Reshaping a nanobody against a dehydratase-related enzyme

The starting design is a 123-residue nanobody (VHH) modeled against a 3-hydroxymyristoyl/3-hydroxydecanoyl-(acyl carrier protein) dehydratase related enzyme from Gammaproteobacteria. All structures and binding effects here are computed estimates, untested by experiment.

Target sequence: MQTQLPDFISFSEGLSDKEKPLLCGRFKLAADCIYLQGHFPSTPILPGVAQMDWVIQLAGQHWSTPTSIQRIEVLKFNDMILPGATVDLLIERKRDDCITFKYSDGDKALSSGRLVFN

Starting nanobody: QVQLQESGGGLVQPGGSLRLSCAASGDTGGIYSVGWYRQAPGHQRELVAVKMINLPPYYTESVKGRFTISRDNARKMVYLQMNSLKPEDTAVYYCNAEPLDRVGGGLRPGSYWGQGTQVTVSS

Predicted complex (target, then binder):
């Protein structure tokens, strides 16, 4: 079962400082969001699979990028994303075949990575 | 695809120790997160420990200082060392791994579970 997207407090599409397509979202992680996967019905953290699936879904919805990736680069988990957190998600289309993502809580980095498509 | 098989559960007295093992097979090279969860009768499955790449392990509060998650990539094993066991640790323990699955010509994030191993702590 594919992970359900969070309920965004705000969401917009725009351009980054380098004039690349950018998606900007803010959401509060609800405790019941992580139960919808059936894999983690009572987990206190947002799994890495959900973090990456949300990025892939959003990029596909807005830019028609593929649902599978050739490779992932620079995947980094800086901290756990916990229920109740208010999180910013930035997704930038660096190239036609490449997006980057960053989850953060204000200045605190939570996770980041680069996805390269075929 | 990744298959996981837990072992090492059993009956132990309070204060005792057990080491759970989780053998991974299949396309294991892209696993970026491993974890242990447990489920007691009548309760939902709860997180015990998770180890993501580039982070120290995270533990649920009730097991901090008593349990240690570790991973041996060469042997494709995930372990949970459980010390100072208490009756409330009684549960079925499940191993979890999050790989980058090979799907057609590309990769997708996945999540896989073992079948579980019973740990019973009683005098």
């Amino acid at each position: 079962m594919q992970t359900q997207l969070p309920d965004f407090i705000s969401f917009s599409e725009g351009l980054s400082d380098k004039e690349k397509p950018l998606l900007c979202g803010r959401f509060k992680l609800a405790a019941d969001c992580i139960y919808l996967q059936g894999h983690f019905p009572s987990t206190p953290i947002l799994p890495g699979v959900a973090q990456m699936d949300w990025v892939i879904q959003l990029a596909g919805q807005h830019w028609s990028t593929p649902t599978s990736i050739q490779r992932i680069e620079v995947l980094k988990f800086n901290d756990m994303i916990l229920p109740g957190a208010t999180v910013d998600l930035l997704i930038e289309r660096k190239r036609d075949d490449c997006i980057t993502f960053k989850y953060s809580d204000g200045d605190k980095a939570l996770s980041s990575g680069r996805l390269v498509f075929n | 695809q990744v298959q996981l098989q837990e072992s090492g559960g059993g009956l132990v007295q309070p204060g005792g120790s057990l080491r759970l093992s989780c053998a991974a097979s299949g396309d294991t090279g892209g696993i970026y997160s491993v974890g242990w969860y447990r489920q007691a009768p009548g309760h939902q499955r709860e997180l015990v420990a998770v180890k993501m790449i580039n982070l120290p392990p995270y533990y649920t509060e009730s097991v901090k200082g008593r349990f240690t998650i570790s991973r041996d990539n060469a042997r494709k094993m995930v372990y949970l060392q459980m010390n100072s066991l208490k009756p409330e640790d009684t549960a079925v323990y499940y191993c979890n791994a999050e790989p980058l699955d090979r799907v057609g010509g590309g990769l997708r994030p996945g999540s896989y579970w073992g079948q579980g191993t019973q740990v019973t702590v009683s005098s």

Numbering is sequential along each chain, with no antibody scheme. The binder's CDR1 sets Tyr32 against target Gly48, Met52, Leu75 and Phe77, while CDR2 covers the target loop from Phe77 to Met80. In CDR3, Glu98 hydrogen-bonds to the target backbone, Leu100 and Pro109 meet nonpolar side chains, and Arg108 forms a salt bridge with target Asp53. Framework Trp113 rests on target Phe40. Each candidate is made from and compared with the baseline, the best design so far, and all replacements are in the binder.

Q: What comes of changing tyrosine 58 to glycine and glycine 106 to alanine? The CDR2 tyrosine lies on target Ile45 and Met80, and the CDR3 glycine grazes target Ser68, Ile69 and Asn118.

A: Predicted affinity is lower, and the candidate cannot be placed reliably. Removing the ring may uncover a nonpolar patch, though the alanine could also contribute.

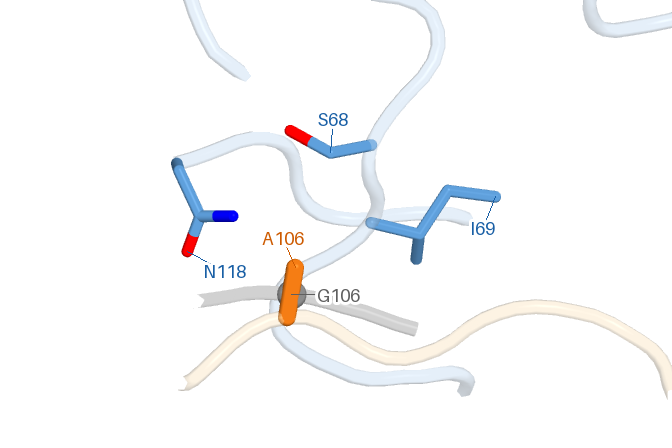
Glycine 106 to alanine is shown with the old residue gray, the new one orange, and target Ser68, Ile69 and Asn118 blue. In every panel, a dashed line is a polar contact in that particular model; the description keeps to bonds found in a majority of the models.

Q: What about tyrosine 58 to phenylalanine, glutamate 98 to glycine, leucine 100 to isoleucine and glycine 106 to alanine? Positions 58 and 106 sit as before, the glutamate bonds to the backbone of target Gly48 and Val49, and the leucine touches target Met52 and Ile72.

A: The set is predicted to destabilize the complex severely, and no dependable pose emerges. Glycine has no carboxylate to accept the backbone hydrogen bonds, making position 98 a plausible cause.

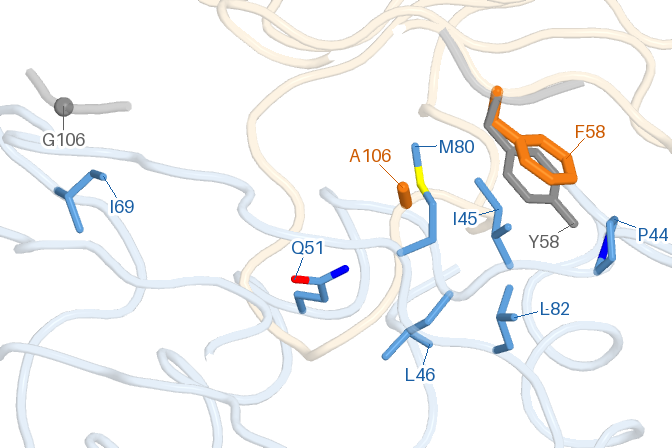
Tyrosine 58 to phenylalanine and glycine 106 to alanine are overlaid on the earlier pose, with target Ile45, Ile69 and Met80.

Q: How do leucine 55 to tryptophan, glutamate 98 to aspartate, glycine 106 to serine and leucine 107 to glycine fare? Binder Leu55 covers target Phe77 through Met80, Leu107 pairs backbones with target Ile69, and the other two sit as described.

A: They rank far lower, with the binding geometry unresolved. Aspartate may be too short to reach the target backbone, and glycine may loosen CDR3, but the effects cannot be separated.

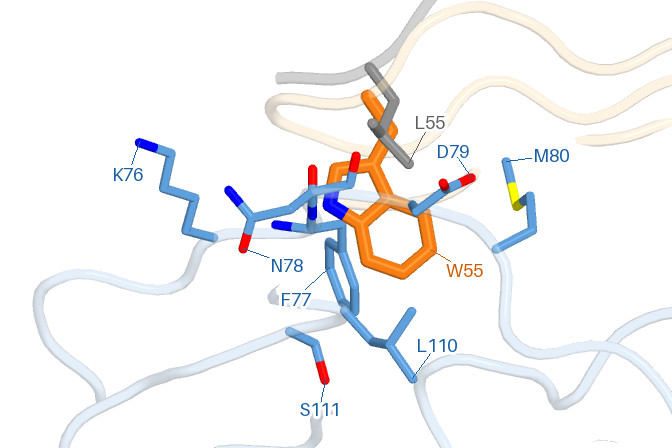
Leucine 55 to tryptophan is laid onto the earlier pose beside target Lys76 through Met80.

Q: What follows from tyrosine 32 to phenylalanine with leucine 107 to tryptophan? The tyrosine occupies a largely nonpolar site and hydrogen-bonds to the backbone of target Val49, while the leucine leans on target Ile69.

A: The pair is predicted to boost binding and becomes the baseline. Binder Phe32 gives up the hydrogen bond but keeps its neighbors and packs against target Val49. Binder Trp107 retains only the backbone bond to target Ile69. The site around position 32 may prefer a ring without a hydroxyl, although neither replacement is tested alone.

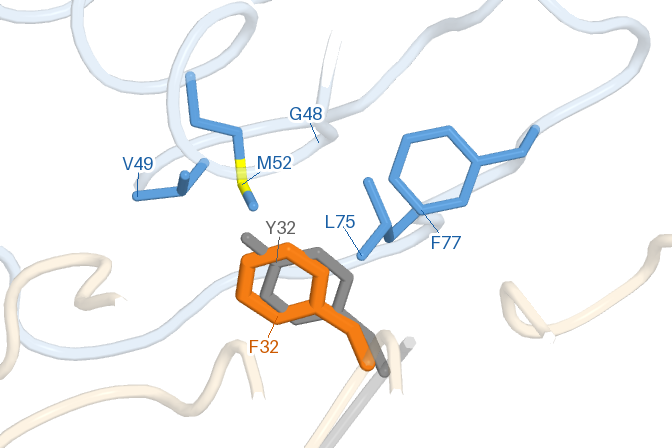
Tyrosine 32 to phenylalanine appears among target Gly48, Val49, Met52, Leu75 and Phe77.

Q: Suppose the replacements are glycine 106 to phenylalanine and arginine 108 to histidine? The glycine skims the target near Ser68, and the arginine engages target Asp53 and the backbone of Thr67.

A: A large predicted loss follows, without a trustworthy pose. A rigid ring may fit poorly where glycine was, and histidine lacks arginine's reach.

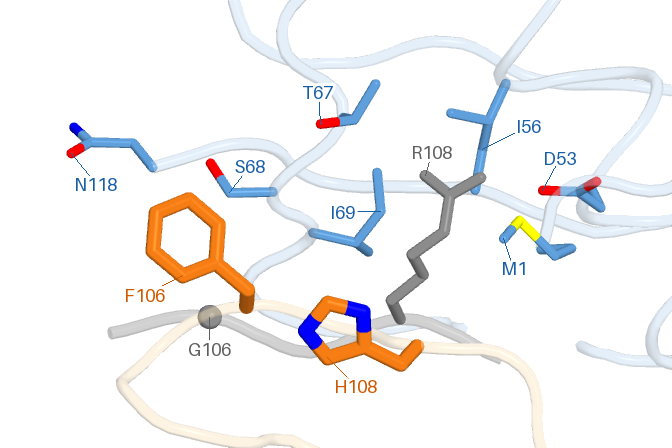
Glycine 106 to phenylalanine and arginine 108 to histidine are drawn with target Asp53, Thr67, Ser68 and Ile69.

Q: What do proline 56 to tyrosine and proline 109 to glutamate do? The first, in CDR2, has no lasting target contact, while the second nestles against target Val49, Met52 and Ile56.

A: They are predicted to diminish binding sharply, and the new contacts are uncertain. Glutamate would bring a charge onto a hydrophobic helix face near target Asp53, which is probably costly.

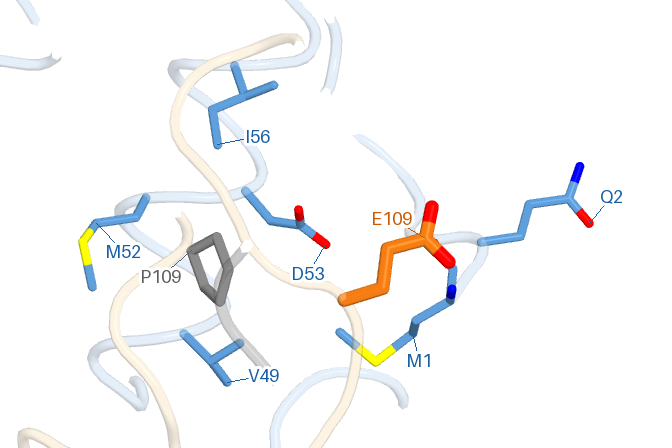
Proline 109 to glutamate is superimposed on the earlier pose near target Val49, Met52, Asp53 and Ile56.

Q: How does CDR3 take valine 103 to asparagine and tryptophan 107 to serine? The valine brushes target Ser68, and the tryptophan's backbone bonds to target Ile69.

A: Predicted affinity is much lower, with no settled placement. Serine could make the same backbone bond, so the contacts do not explain this; perhaps the larger nonpolar residues support the loop's shape.

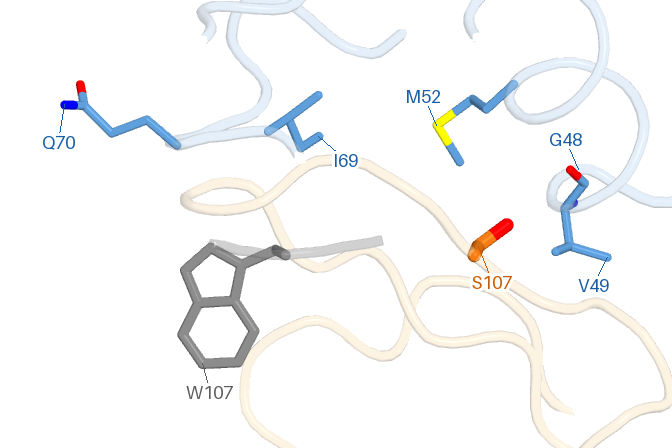
Tryptophan 107 to serine is set on the earlier pose with target Met52, Ile69 and Gln70.

Q: And asparagine 54 to serine with proline 109 to isoleucine? The CDR2 asparagine lightly meets target Leu75 through Phe77, and the proline sits on the target helix.

A: This candidate ranks far lower and has no reliable docking position. Isoleucine is nonpolar too, which suggests that proline's compact ring or backbone constraint matters, though the serine may share responsibility.

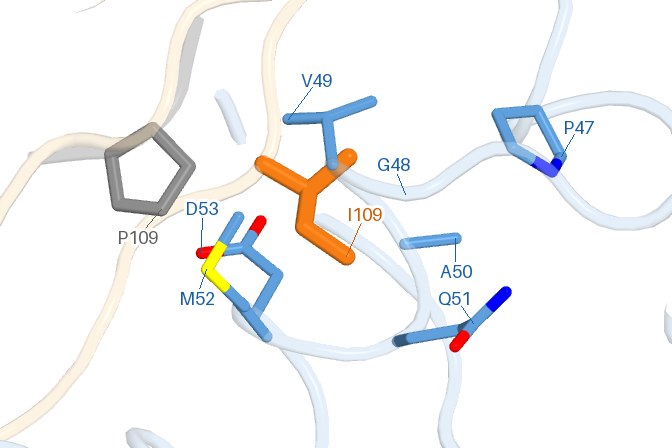
Proline 109 to isoleucine is overlaid on the earlier pose beside target Val49, Met52 and Asp53.

Q: What is the effect of glutamate 98 to asparagine and leucine 100 to tyrosine? The glutamate touches target Pro47 and bonds to the backbone just beyond it, and the leucine contacts target Ile72.

A: The predicted loss is large, and the pose is unclear. A shorter, neutral amide probably cannot match a carboxylate at the target's backbone NH groups. The tyrosine's share is unknown.

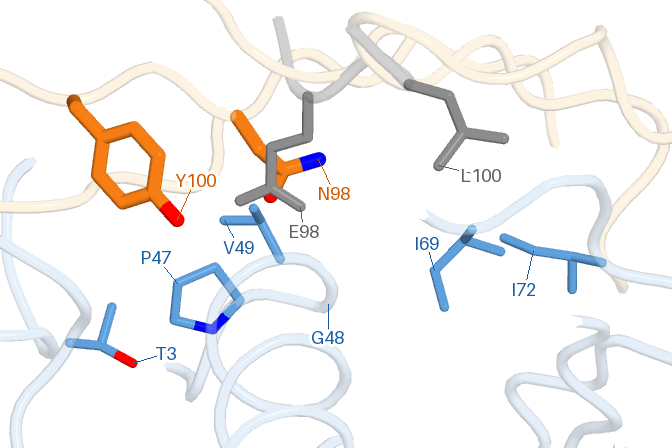
Glutamate 98 to asparagine and leucine 100 to tyrosine appear with target Gly48, Val49, Ile69 and Ile72.

Q: Where do phenylalanine 32 to methionine, valine 50 to glutamine, glycine 105 to serine and glycine 110 to histidine lead? The ring lies among target Met52, Leu75 and Phe77, the valine meets target Ile45, and the glycines graze target Asn118 and Val49, respectively.

A: They are predicted to destabilize the complex greatly, leaving no credible arrangement. Losing the flat ring and making a nonpolar contact polar could both contribute.

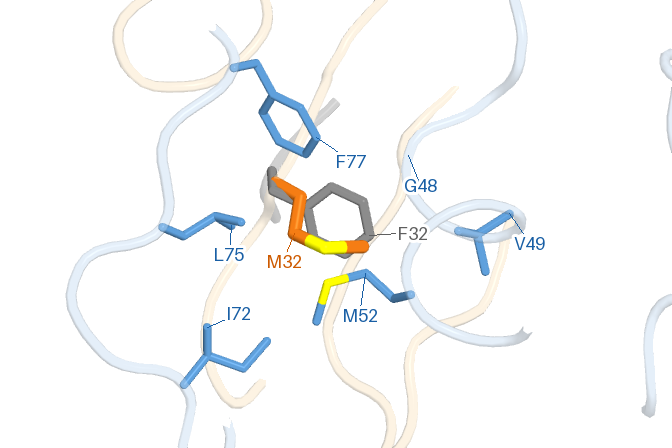
Phenylalanine 32 to methionine is shown among target Val49, Met52, Leu75 and Phe77.

Q: What happens with leucine 100 to histidine and proline 109 to glycine? The leucine rests on target Ile72, and the proline on target Val49, Met52 and Ile56.

A: Predicted affinity is far lower, and the binder's position is uncertain. Both replacements reduce hydrophobic surface, and glycine likely makes CDR3 floppier.

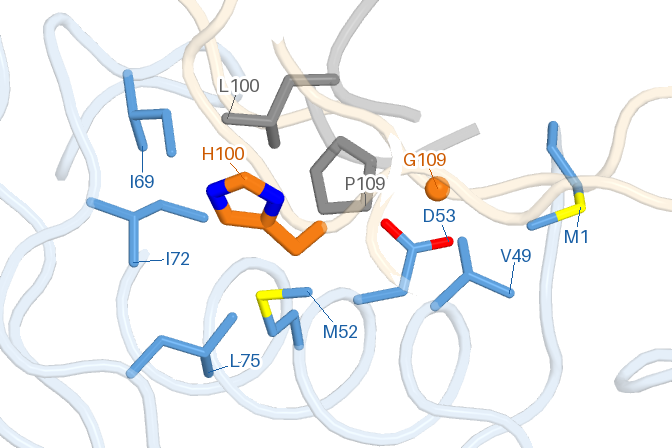
Leucine 100 to histidine and proline 109 to glycine are laid onto the earlier pose with target Val49, Met52 and Ile72.

Q: How about glycine 110 to alanine and serine 111 to valine? Both lie late in CDR3 and scarcely reach target Val49.

A: The pair is predicted to stabilize the complex and is carried forward. Binder Val111 packs against target Met1 and Phe40, while Ala110 stays peripheral. Binder Glu98 now reaches target Phe40, and Trp113 gains target Pro41 and a hydrogen bond to the backbone of His39. This broader packing apparently outweighs the loss of binder Arg108's salt bridge.

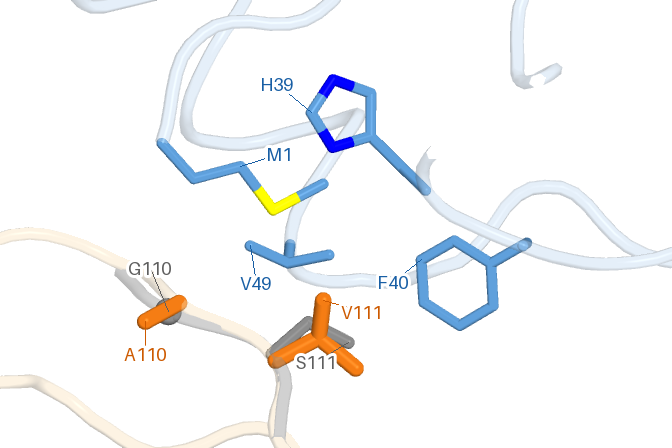
Serine 111 to valine and glycine 110 to alanine are drawn with target Met1, His39, Phe40 and Val49.

Q: What results from asparagine 96 to phenylalanine and tryptophan 107 to glutamine? The asparagine, at the base of CDR3, just reaches target Phe40, and the tryptophan pairs backbones with target Ile69.

A: The candidate ranks far lower, without a well-defined pose. The new ring may crowd its surroundings, or glutamine may support the loop less well than tryptophan.

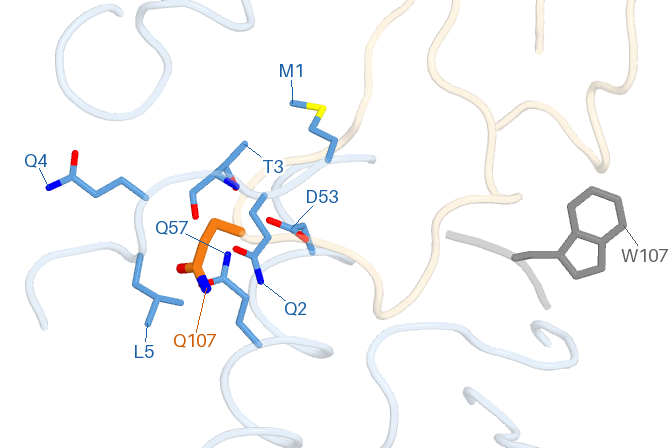
Tryptophan 107 to glutamine is superimposed on the earlier pose, with target Met1 through Leu5, Asp53 and Gln57.

Q: What if the changes are asparagine 54 to tryptophan and glutamate 98 to leucine? The asparagine skirts target Leu75 through Phe77, and the glutamate touches target Phe40 while bonding to Gly48 and Val49.

A: Binding is predicted to diminish steeply, and no convincing placement is found. Leucine's side chain cannot accept hydrogen bonds, again pointing to the glutamate, though the bulky tryptophan could also interfere.

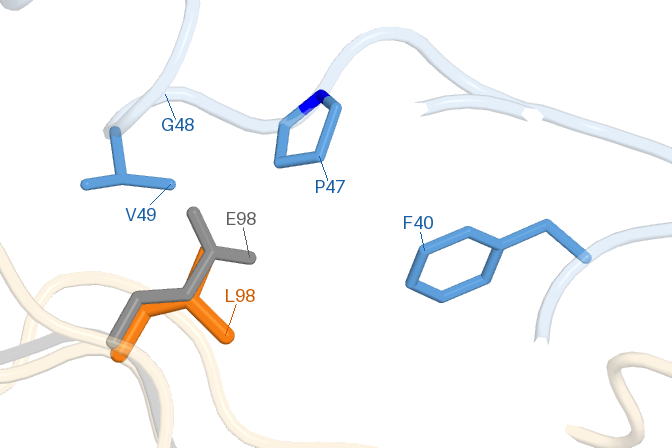
Glutamate 98 to leucine appears beside target Phe40, Pro47, Gly48 and Val49.

Q: How do isoleucine 53 to glycine, asparagine 54 to aspartate, proline 99 to glycine and leucine 100 to phenylalanine combine? The isoleucine lies on target Leu75 and Phe77, which the asparagine only brushes. The proline has no persistent contact, and the leucine meets target Ile72.

A: They bring a predicted gain, and all four join the baseline. Binder Phe100 spans target Met52, Ile69 and Ile72, while Gly53 and Gly99 make only faint contact and Asp54 nothing steady. Elsewhere, binder Tyr37 and Asn96 gain target Phe40, and Tyr58 gains target Ile45. The larger ring plausibly fills the hydrophobic patch better, perhaps helped by the flexible glycine beside it, but the credit belongs to the set.

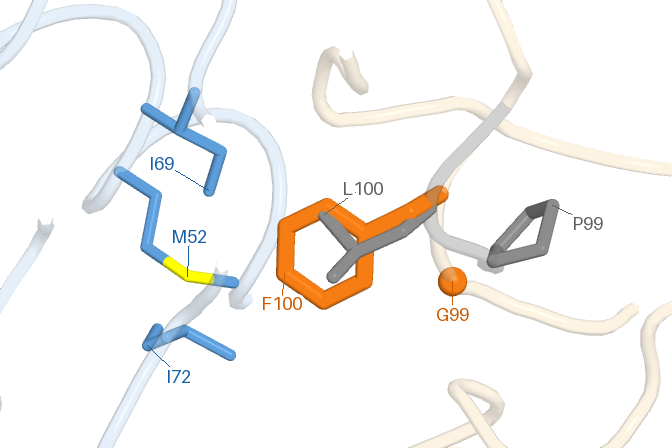
Leucine 100 to phenylalanine and proline 99 to glycine are shown with target Met52, Ile69 and Ile72.

Q: What of leucine 55 to phenylalanine and arginine 108 to lysine? The leucine covers target Phe77 through Met80, and the arginine now lies against target Thr67 and Ser68.

A: Predicted affinity is much lower. Both new residues keep those neighbors, and the lysine adds a hydrogen bond to target Thr67. However, binder Asn96 leaves target Phe40, Phe100 leaves target Ile69, and Gly105 loses a backbone hydrogen bond to target Gln70. A shift in CDR3 may be responsible, since the local contacts do not explain the drop.

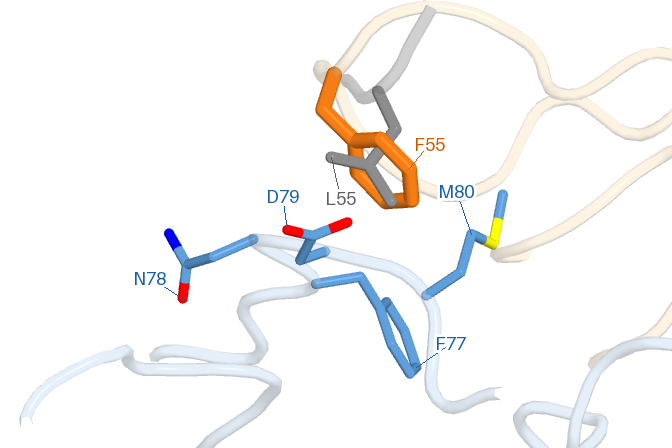
Leucine 55 to phenylalanine is drawn against target Phe77, Asn78, Asp79 and Met80.

Q: Starting from those same contacts, what do leucine 55 to alanine and arginine 108 to valine do?

A: Predicted affinity is about unchanged, so the baseline stays. Binder Ala55 touches target Asp79 and pairs backbones with Phe77, while binder Val108 keeps target Ser68. Binder Val50 and Met52 move onto target Met80, possibly offsetting CDR3 packing lost at target Ile69 and Gln70. Neither long side chain appears essential.

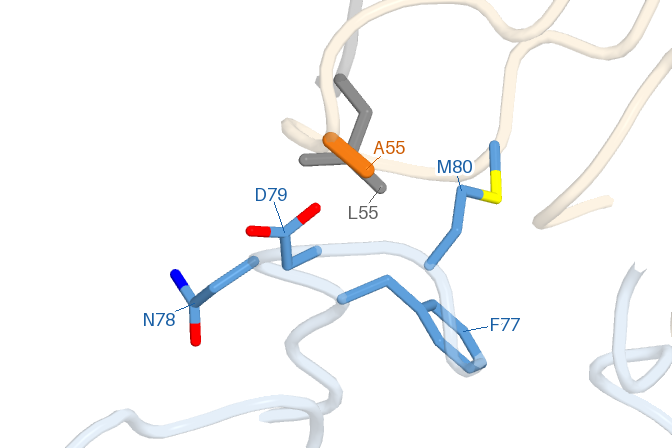
Leucine 55 to alanine appears beside target Phe77 through Met80.

Q: How does a candidate with tyrosine 58 to lysine, asparagine 96 to aspartate, glycine 106 to lysine and arginine 108 to histidine compare? The tyrosine covers target Pro44, Ile45 and Met80, and the asparagine meets target Phe40. The glycine skims target Ser68 through Gln70, and the arginine contacts target Thr67 and Ser68.

A: It ranks lower. Binder Lys106 hydrogen-bonds to target Asn118, but Lys58 loses target Pro44, His108 loses target Thr67, and Asp96 and Tyr37 both leave target Phe40. Charges at 58 and 96 probably suit these nonpolar surfaces poorly.

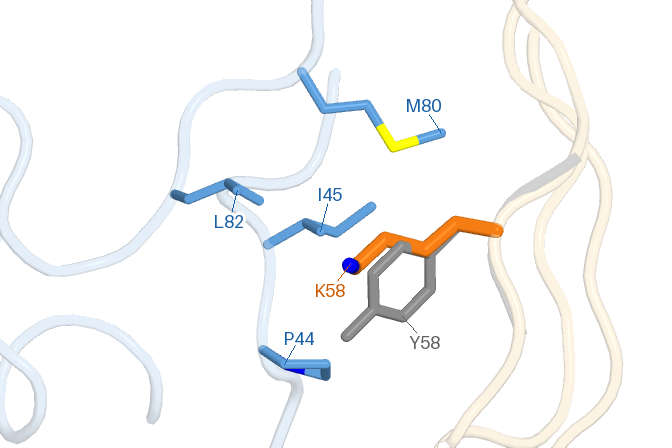
Tyrosine 58 to lysine is shown with target Pro44, Ile45, Met80 and Leu82.

The best design overall ranks far higher than the start and has a confidently predicted interface. It carries Phe32, Gly53, Asp54, Gly99, Phe100, Trp107, Ala110 and Val111.

Final nanobody: QVQLQESGGGLVQPGGSLRLSCAASGDTGGIFSVGWYRQAPGHQRELVAVKMGDLPPYYTESVKGRFTISRDNARKMVYLQMNSLKPEDTAVYYCNAEGFDRVGGGWRPAVYWGQGTQVTVSS

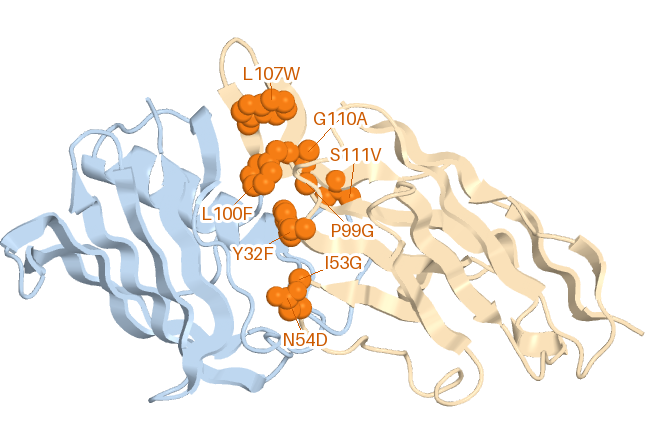
The whole final complex shows the target in pale blue, the binder in pale orange and side chains that differ from the start as orange spheres.

The predictions favor broad nonpolar coverage anchored by hydrogen bonds to the target backbone. On the binder, that means phenylalanines at 32 and 100 around target Met52, proline at 109 on the helix, tyrosine at 58 over target Ile45 and Met80, and Val111 with framework Tyr37 and Trp113 around target Phe40. The polar anchors are binder Glu98, facing target Gly48 and Val49, and the backbone of a large hydrophobic residue at 107, paired with target Ile69.

Binder positions 55 and 108 tolerate smaller side chains together, and the salt bridge to target Asp53 seems dispensable. The predictions disfavor candidates that replace Glu98 or Pro109, make 107 small or polar, put charges at 58 and 96, or combine Phe55 with Lys108. Because every candidate carries several replacements, each single-position preference remains an inference.